# Substitutions in a nanobody designed against TodT

## The starting design

The starting design is a nanobody, a single antibody domain, set against the response regulator protein TodT from Gimesia.

Target sequence: MNMDNLFPDIFLIDDDDAIRNSTSALLNSQGISVIQFNSAEDFLSRTDNTIRGCVISDFHMKEGLNGIDLLKRMQMSDYQLPVIIISGSLTEPDKVEAIASGAYAILEKIDLPQCLLKLINAALNETG

Starting binder: EVQLVESGGGLVQAGGSLRLSCVASGIITSLDYLAWYRQPPGNERDWVATIWRDITDYADSVKGRFTVSRDNAKNTLYLQMNSLEPEDTATYYCWDKEHRIWGQGTLVTVSS

Computed backbone of the complex, before any changes:
């Protein structure tokens, strides 16, 4: 049995309802299965280290944990899947810290239209 | 081999409700990621709703009106459709990610 079929391809975390919903709809239309969360806390409370696939998370979330906090929590809890961080503008220190905290990749929002699907496919092959 | 059979479709007036069922049969090890899609006449198949474990997700066009659920003891996926509109007219399909199979579909027609 292919264990990857037991999970969505993507766990999507973004506190912006409009962006999160449109991203999920686009991915589903391309045959990429998605489950979405409006906060890192919600994701962490409803999953555990047995999940497979890829996490896509916005970096800046208005309340609670940001993308680096998420990376650190996932690392401490021994999650075994790649995390892609998405941001509109990230400082070089934040980029360095995200990678040091285990981010698989950082994707700037300006690059989303050209790069997201290719990056997702690469990340999913790393887990499989 | 796993097989999915949808039922519960039919003709309903706008504002009405229907409940669709999708029963899985055969050699089933698990049914974790399940989804509903619909194909309006003459159009492509569109995603409607997903359930994974206790987490549900919906297309914007159905949010607040449709509810997906399941009964694991009966290997059955449900779609409760309320406040139906003529644009909801479509053949509704269930999809099982684990076994990569589709049902044969059930037609919902919403009259104005």
């Amino acid at each position: 049995m292919n264990m990857d079929n037991l999970f969505p391809d993507i766990f999507l975390i973004d506190d912006d309802d409009a962006i999160r919903n449109s991203t999920s709809a686009l991915l589903n239309s391309q045959g990429i299965s998605v489950i979405q969360f409006n906060s890192a806390e919600d994701f962490l409370s409803r999953t555990d280290n047995t999940i497979r696939g890829c996490v896509i998370s916005d970096f800046h979330m208005k309340e609670g944990l940001n993308g680096i906090d998420l990376l650190k929590r996932m690392q401490m809890s021994d999650y075994q899947l790649p995390v892609i961080i998405i941001s509109g503008s990230l400082t070089e220190p934040d980029k360095v810290e995200a990678i040091a905290s285990g981010a698989y990749a950082i994707l700037e929002k300006i690059d989303l239209p050209q790069c997201l699907l290719k990056l997702i496919n690469a990340a999913l092959n790393e887990t499989g | 081999e796993v097989q999915l059979v949808e039922s519960g479709g039919g003709l309903v007036q706008a504002g009405g409700s229907l409940r669709l069922s999708c029963v899985a049969s055969g050699i089933i090890t698990s049914l974790d990621y399940l989804a509903w899609y619909r194909q309006p006449p003459g159009n492509e198949r569109d995603w409607v709703a997903t359930i994974w474990r206790d987490i549900t997700d919906y297309a914007d066009s159905v949010k607040g009106r449709f509810t997906v659920s399941r009964d694991n003891a009966k290997n059955t996926l449900y779609l409760q459709m309320n406040s139906l509109e003529p644009e909801d007219t479509a053949t509704y399909y269930c999809w099982d990610k684990e076994h990569r199979i589709w049902g044969q579909g059930t037609l919902v027609t919403v009259s104005s």

Numbering runs sequentially along each chain and follows no antibody convention. All structures and binding effects here are computed predictions, and none is an experimental finding.

The binder's three variable loops, the CDRs, cover the target's N-terminal segment and a strand running from V34 to F37. Binder Y33 in CDR1 and W52 in CDR2 meet around target P8 and I35, with binder I55 and D57 farther along the strand. In CDR3, K97 pairs with target D9, while E98 and R100 reach target N5. From the framework, W47 touches target N28, and D60 and K63 hydrogen-bond to target N21.

Each mutant is made from the best design so far, the incumbent, and compared with it.

## K to E at position 97

Binder K97, in CDR3, forms a salt bridge with target D9 and rests against target S33. For this charge reversal, predicted binding is much lower. The mutant has no reliable placement on the target, probably because a carboxylate both breaks the salt bridge and repels D9. The starting design stays.

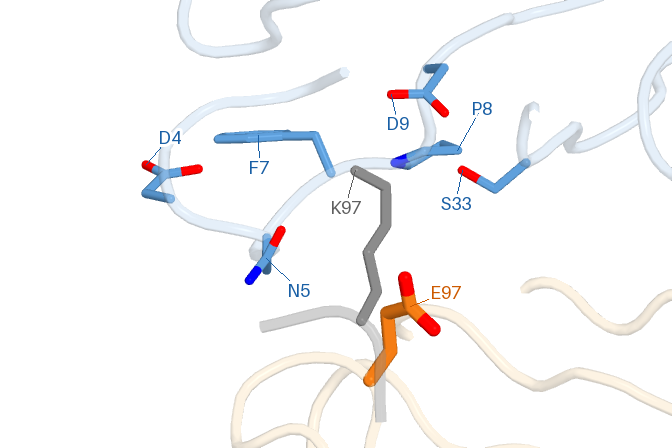
K to E at position 97 near target D9 and S33, with the old side chain in gray, the new one in orange and target residues in blue. Only one of the repeated predictions is pictured each time, with dashes for its possible hydrogen bonds; some don't hold up in repeat predictions, and the text doesn't count them.

## T to L at position 50

Binder T50, in CDR2, only grazes target V34 and I35. Provided leucine is present, the binder's hold is expected to loosen greatly. No dependable complex emerges, and the substitution is dropped. Such faint contacts do not explain the loss, though the larger side chain may crowd its surroundings.

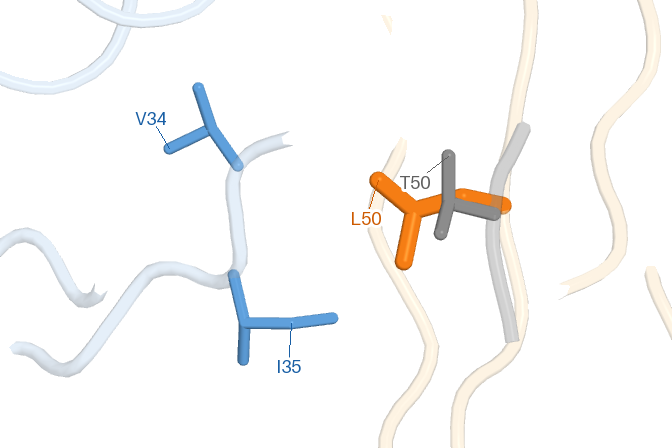
T to L at position 50, beside target V34 and I35.

## W to F at position 52

Binder W52, in CDR2, lies against target F7, P8, F11, I35 and T47 and hydrogen-bonds to the backbone of target L6. With phenylalanine introduced, predicted affinity falls sharply. The mutant's position on the target is uncertain. Phenylalanine is smaller and lacks the indole NH, so it likely sacrifices both nonpolar coverage and the hydrogen bond. Tryptophan is retained.

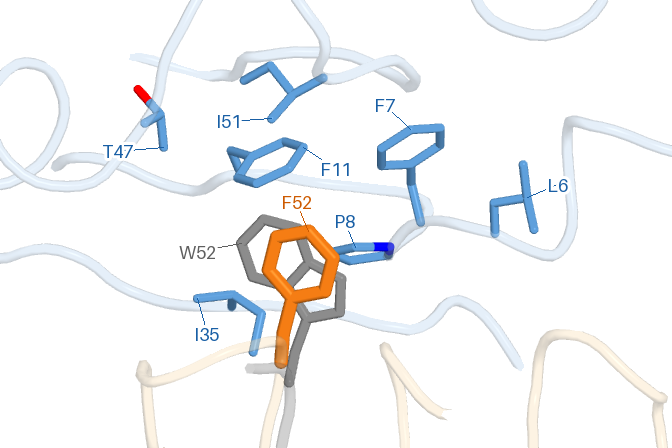
W to F at position 52, among target L6, F7, P8, F11 and I35.

## Y to E at position 33

Binder Y33, in CDR1, covers target P8, S33 and I35 and hydrogen-bonds to the backbone of target V34. For the glutamate mutant, modelled binding is far lower. It finds no convincing fit and is set aside. A shorter, charged side chain is probably a poor partner for proline and isoleucine.

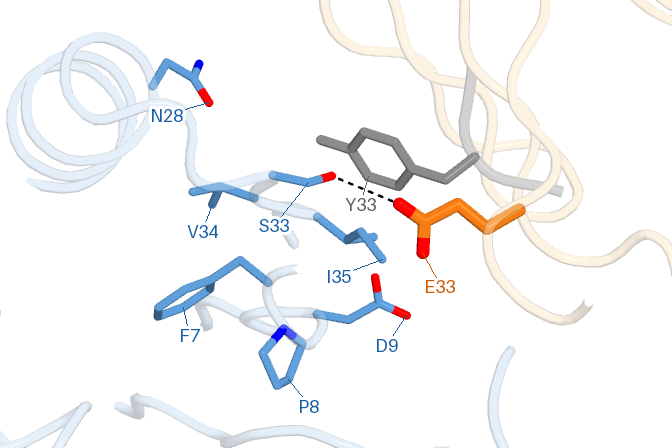
Y to E at position 33, near target P8, S33, V34 and I35.

## Y to R at position 33

The same tyrosine, spanning target P8 and I35, now gives way to a long, positive side chain. Provided arginine is present, the hold is predicted to loosen markedly. Again the complex is poorly defined. Since both charges fare badly, the site seems to favor tyrosine's flat ring and neutral hydroxyl, and Y33 stays.

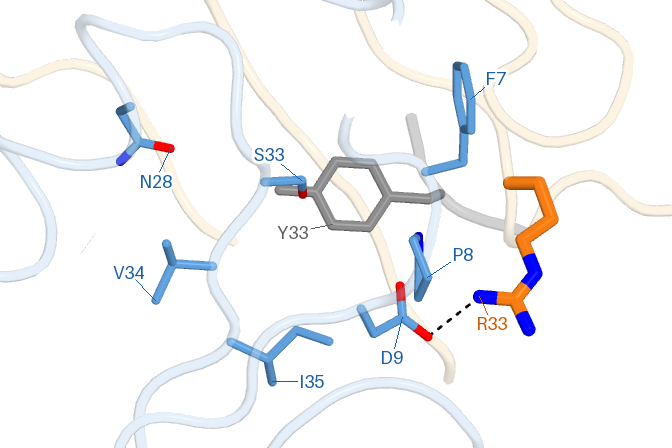
Y to R at position 33, near target P8, S33, V34 and I35.

## T to N at position 29

Binder T29, in CDR1, touches M1 at the very start of the target. With asparagine introduced, computed affinity holds about steady. The new residue also touches M1, and binder K97 picks up a contact with target F7. This peripheral site appears to accept either small polar residue, and the incumbent is unchanged.

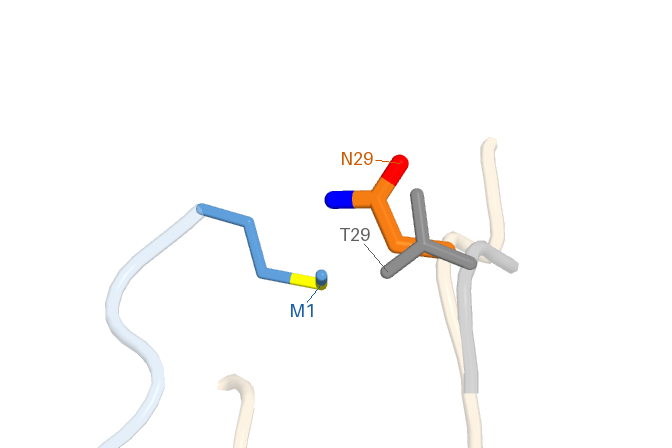
T to N at position 29, next to target M1.

## I to F at position 55

Binder I55, in CDR2, sits against target I35, F37 and R46. For phenylalanine, predicted binding is higher. The ring meets the same residues, while binder E98 loses touch with target M1. The likely gain is in fit, since a broad aromatic face suits the nonpolar I35 and F37 and can lie along an arginine side chain. This mutant becomes the incumbent.

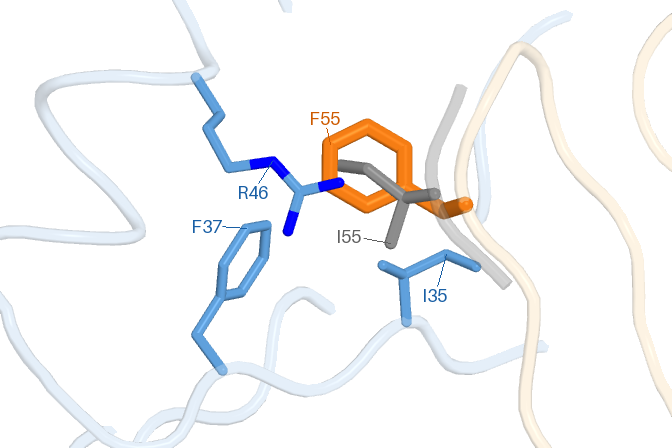
I to F at position 55, against target I35, F37 and R46.

## K to S at position 97

In the new incumbent, binder K97 keeps its salt bridge to target D9 and touches target F7, P8 and S33. Provided serine is present, the modelled hold loosens greatly. The mutant cannot be placed with confidence. Serine brings no repelling charge, which suggests that losing lysine's reach and positive charge is damaging enough. Lysine stays.

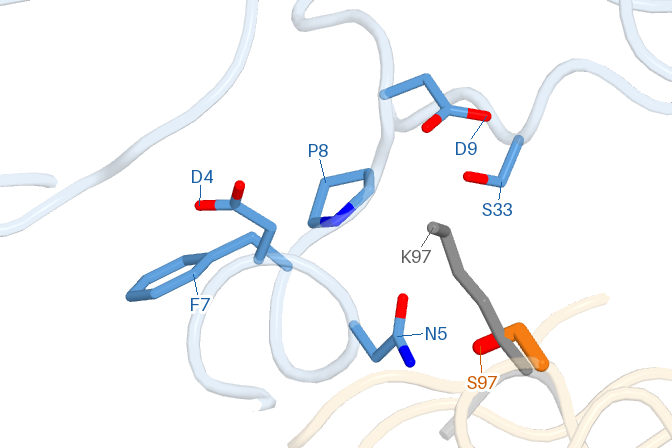
K to S at position 97, with the mutant overlaid on the earlier design's pose near target F7, P8, D9 and S33.

## T to N at position 29, with F55 present

In this incumbent, binder T29 makes no lasting contact with the target. With asparagine introduced, predicted affinity is essentially unchanged. The new side chain is equally detached, so the position probably contributes little. Threonine is kept.

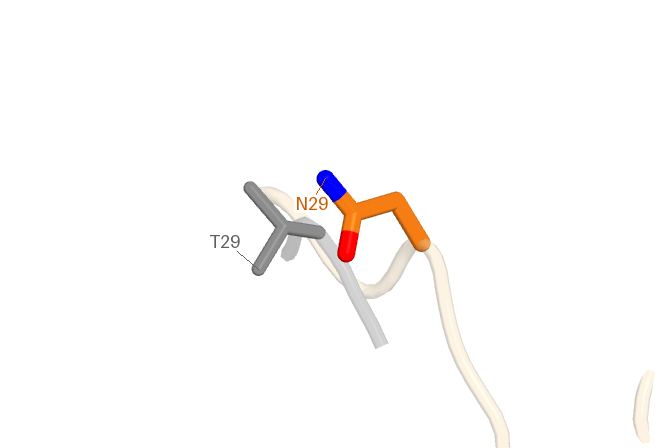
T to N at position 29, with no target residue near enough to be drawn.

## F to G at position 55

Binder F55 rests on target I35, F37 and R46. For glycine, which has no side chain, computed binding is much lower. No trustworthy arrangement of the complex remains. The substitution presumably leaves this patch uncovered and may also make CDR2 more flexible. F55 stays.

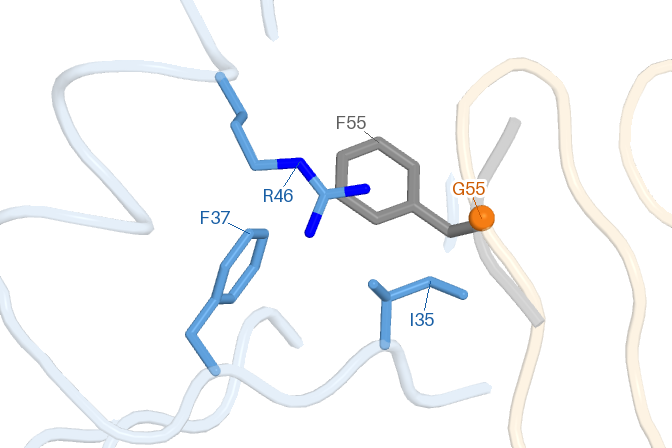
F to G at position 55, with the mutant overlaid on the earlier design's pose beside target I35, F37 and R46.

## D to G at position 54

Binder D54, in CDR2, only brushes target R46. Provided glycine is present, the binder is expected to hold about as well as before. The faint contact persists, and binder K97 gains a hydrogen bond to the backbone of target F7. Despite their opposite charges, the aspartate and arginine seem to gain little from each other. The incumbent stands.

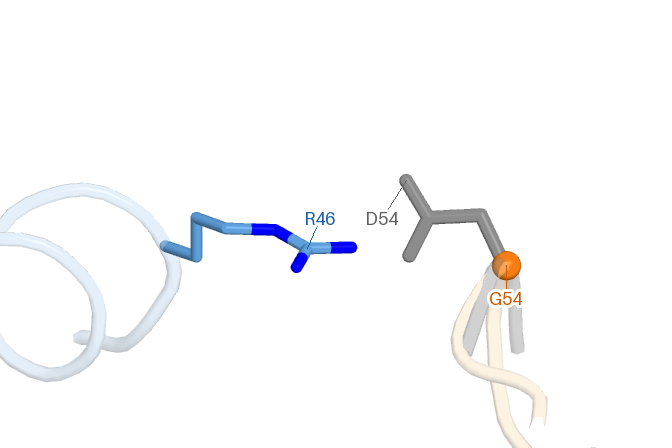
D to G at position 54, near target R46.

## E to A at position 98

Binder E98, in CDR3, leans on target L6 and hydrogen-bonds through its own backbone to target N5. With alanine introduced, predicted affinity rises. Alanine only skims target M1, N5 and L6, but binder K97 gives up its contact with target P8 and gains hydrogen bonds to target S33 and the backbone of F7.

Trimming the glutamate may let CDR3 settle better, or remove an unwelcome charge near the target's acidic N-terminal segment. The F7 bond alone is an unlikely explanation, since it also appears in the position 54 mutant without benefit. A98 joins F55 in the incumbent.

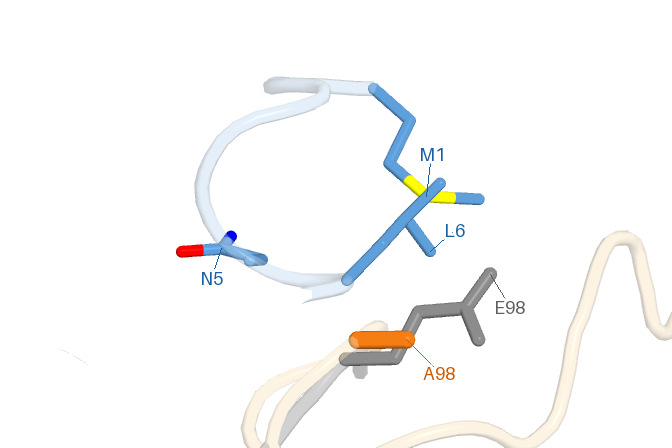
E to A at position 98, beside target M1, N5 and L6.

## K to G at position 97

Binder K97 now touches target N5, hydrogen-bonds to target S33 and the F7 backbone, and still pairs with D9. For glycine, modelled binding is far lower. The mutant has no well-defined position on the target. Like glutamate and serine, glycine cannot supply the long, positive side chain that this site appears to need. Lysine is retained.

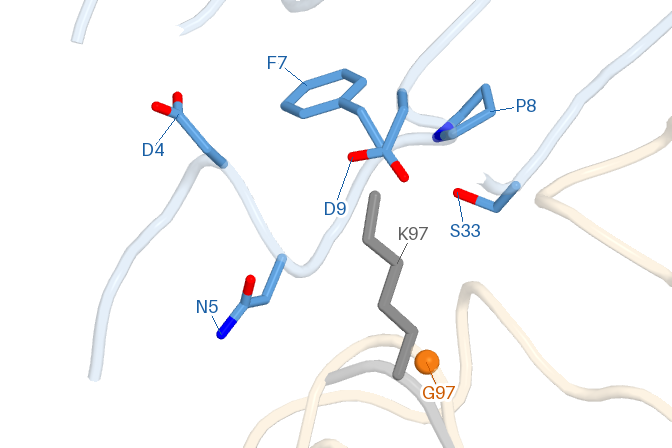
K to G at position 97, with the mutant overlaid on the earlier design's pose near target N5, F7, D9 and S33.

## R to F at position 53

Binder R53, in CDR2, has only a glancing contact with target F7. Provided phenylalanine is present, the hold is predicted to loosen greatly. The new ring finds no steady partner, binder D32 loses target L6, and binder K97 loses target N5. These modest changes do not fully explain the drop. Arginine may support the loop's shape or complement the target's overall negative charge, and it stays.

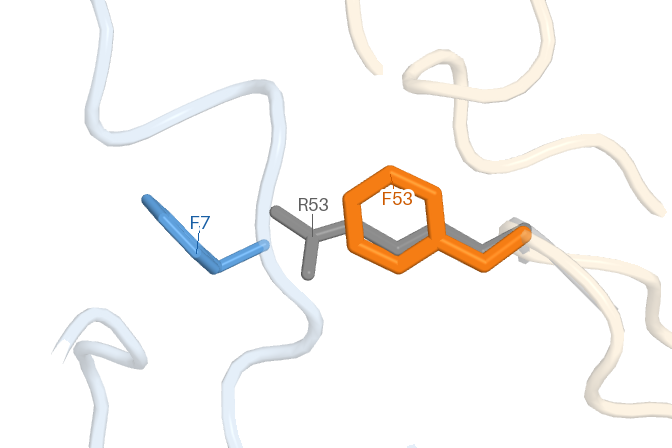
R to F at position 53, near target F7.

## F to W at position 55

Binder F55, still against target I35, F37 and R46, is exchanged for a larger aromatic residue. With tryptophan introduced, computed affinity falls. The indole meets the same residues, so the contacts alone do not explain the result. Taken with isoleucine and glycine, it suggests a patch of limited size that a phenyl ring fits best. F55 is kept.

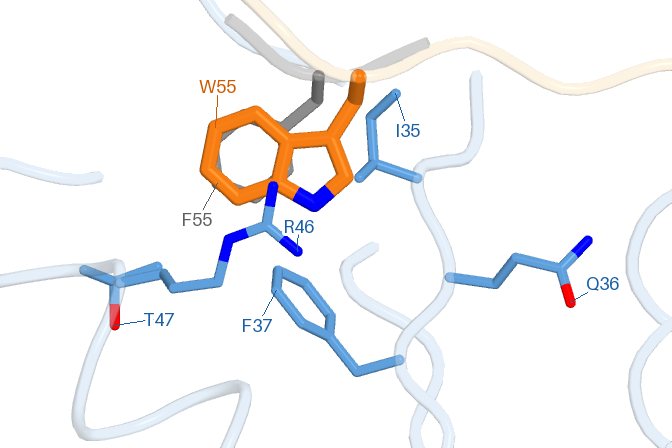
F to W at position 55, near target I35, F37 and R46.

## D to E at position 57

Binder D57, in CDR2, touches and hydrogen-bonds to target Q36. For glutamate, predicted binding is higher. The new side chain hydrogen-bonds to the backbone of Q36 and lies against both I35 and Q36, while binder D32 loses its contact with target L6. The charge is unchanged, so the extra methylene probably helps by giving better reach along the strand. This mutant becomes the incumbent.

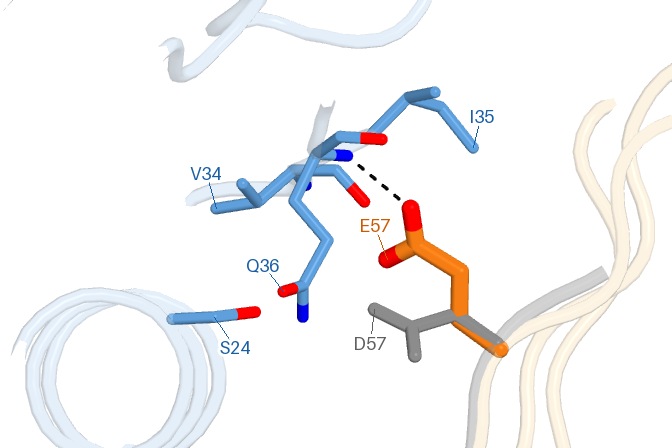
D to E at position 57, beside target I35 and Q36.

## The final design

The best design overall carries I to F at position 55, E to A at position 98 and D to E at position 57. It is predicted to bind far better than the starting design, with a confidently modelled interface.

Final binder: EVQLVESGGGLVQAGGSLRLSCVASGIITSLDYLAWYRQPPGNERDWVATIWRDFTEYADSVKGRFTVSRDNAKNTLYLQMNSLEPEDTATYYCWDKAHRIWGQGTLVTVSS

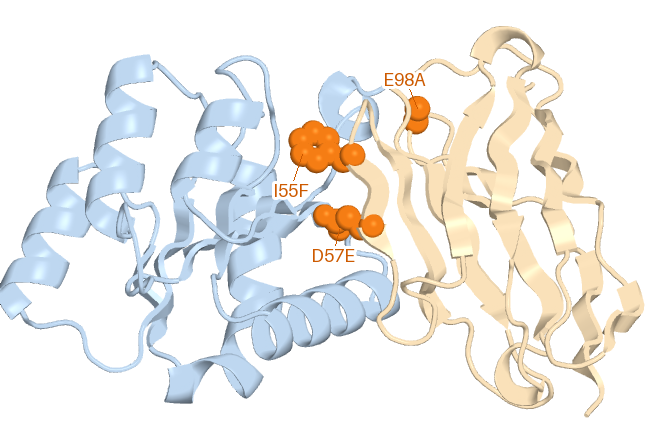
The whole final complex, with the target in pale blue, the binder in pale orange and the side chains changed from the start as orange spheres.

## What the target wants from a binder

The predictions favor aromatic side chains around target I35. Binder Y33 and W52 combine nonpolar coverage with hydrogen bonds to the target's backbone, and position 55 does best with phenylalanine against target I35, F37 and R46. They also favor lysine at binder position 97 to pair with target D9, a small alanine beside it at 98, and glutamate at 57 to reach the backbone of target Q36. Binder W47, D60, K63 and R100 keep their contacts, but their importance is untested.

The predictions argue against charge at binder position 33, phenylalanine at 52, glycine or tryptophan at 55, and loss of the lysine at 97. Positions 29 and 54 tolerate the substitutions tried. Light contact is no guarantee of tolerance, however, since leucine at 50 and phenylalanine at 53 both carry a large predicted cost.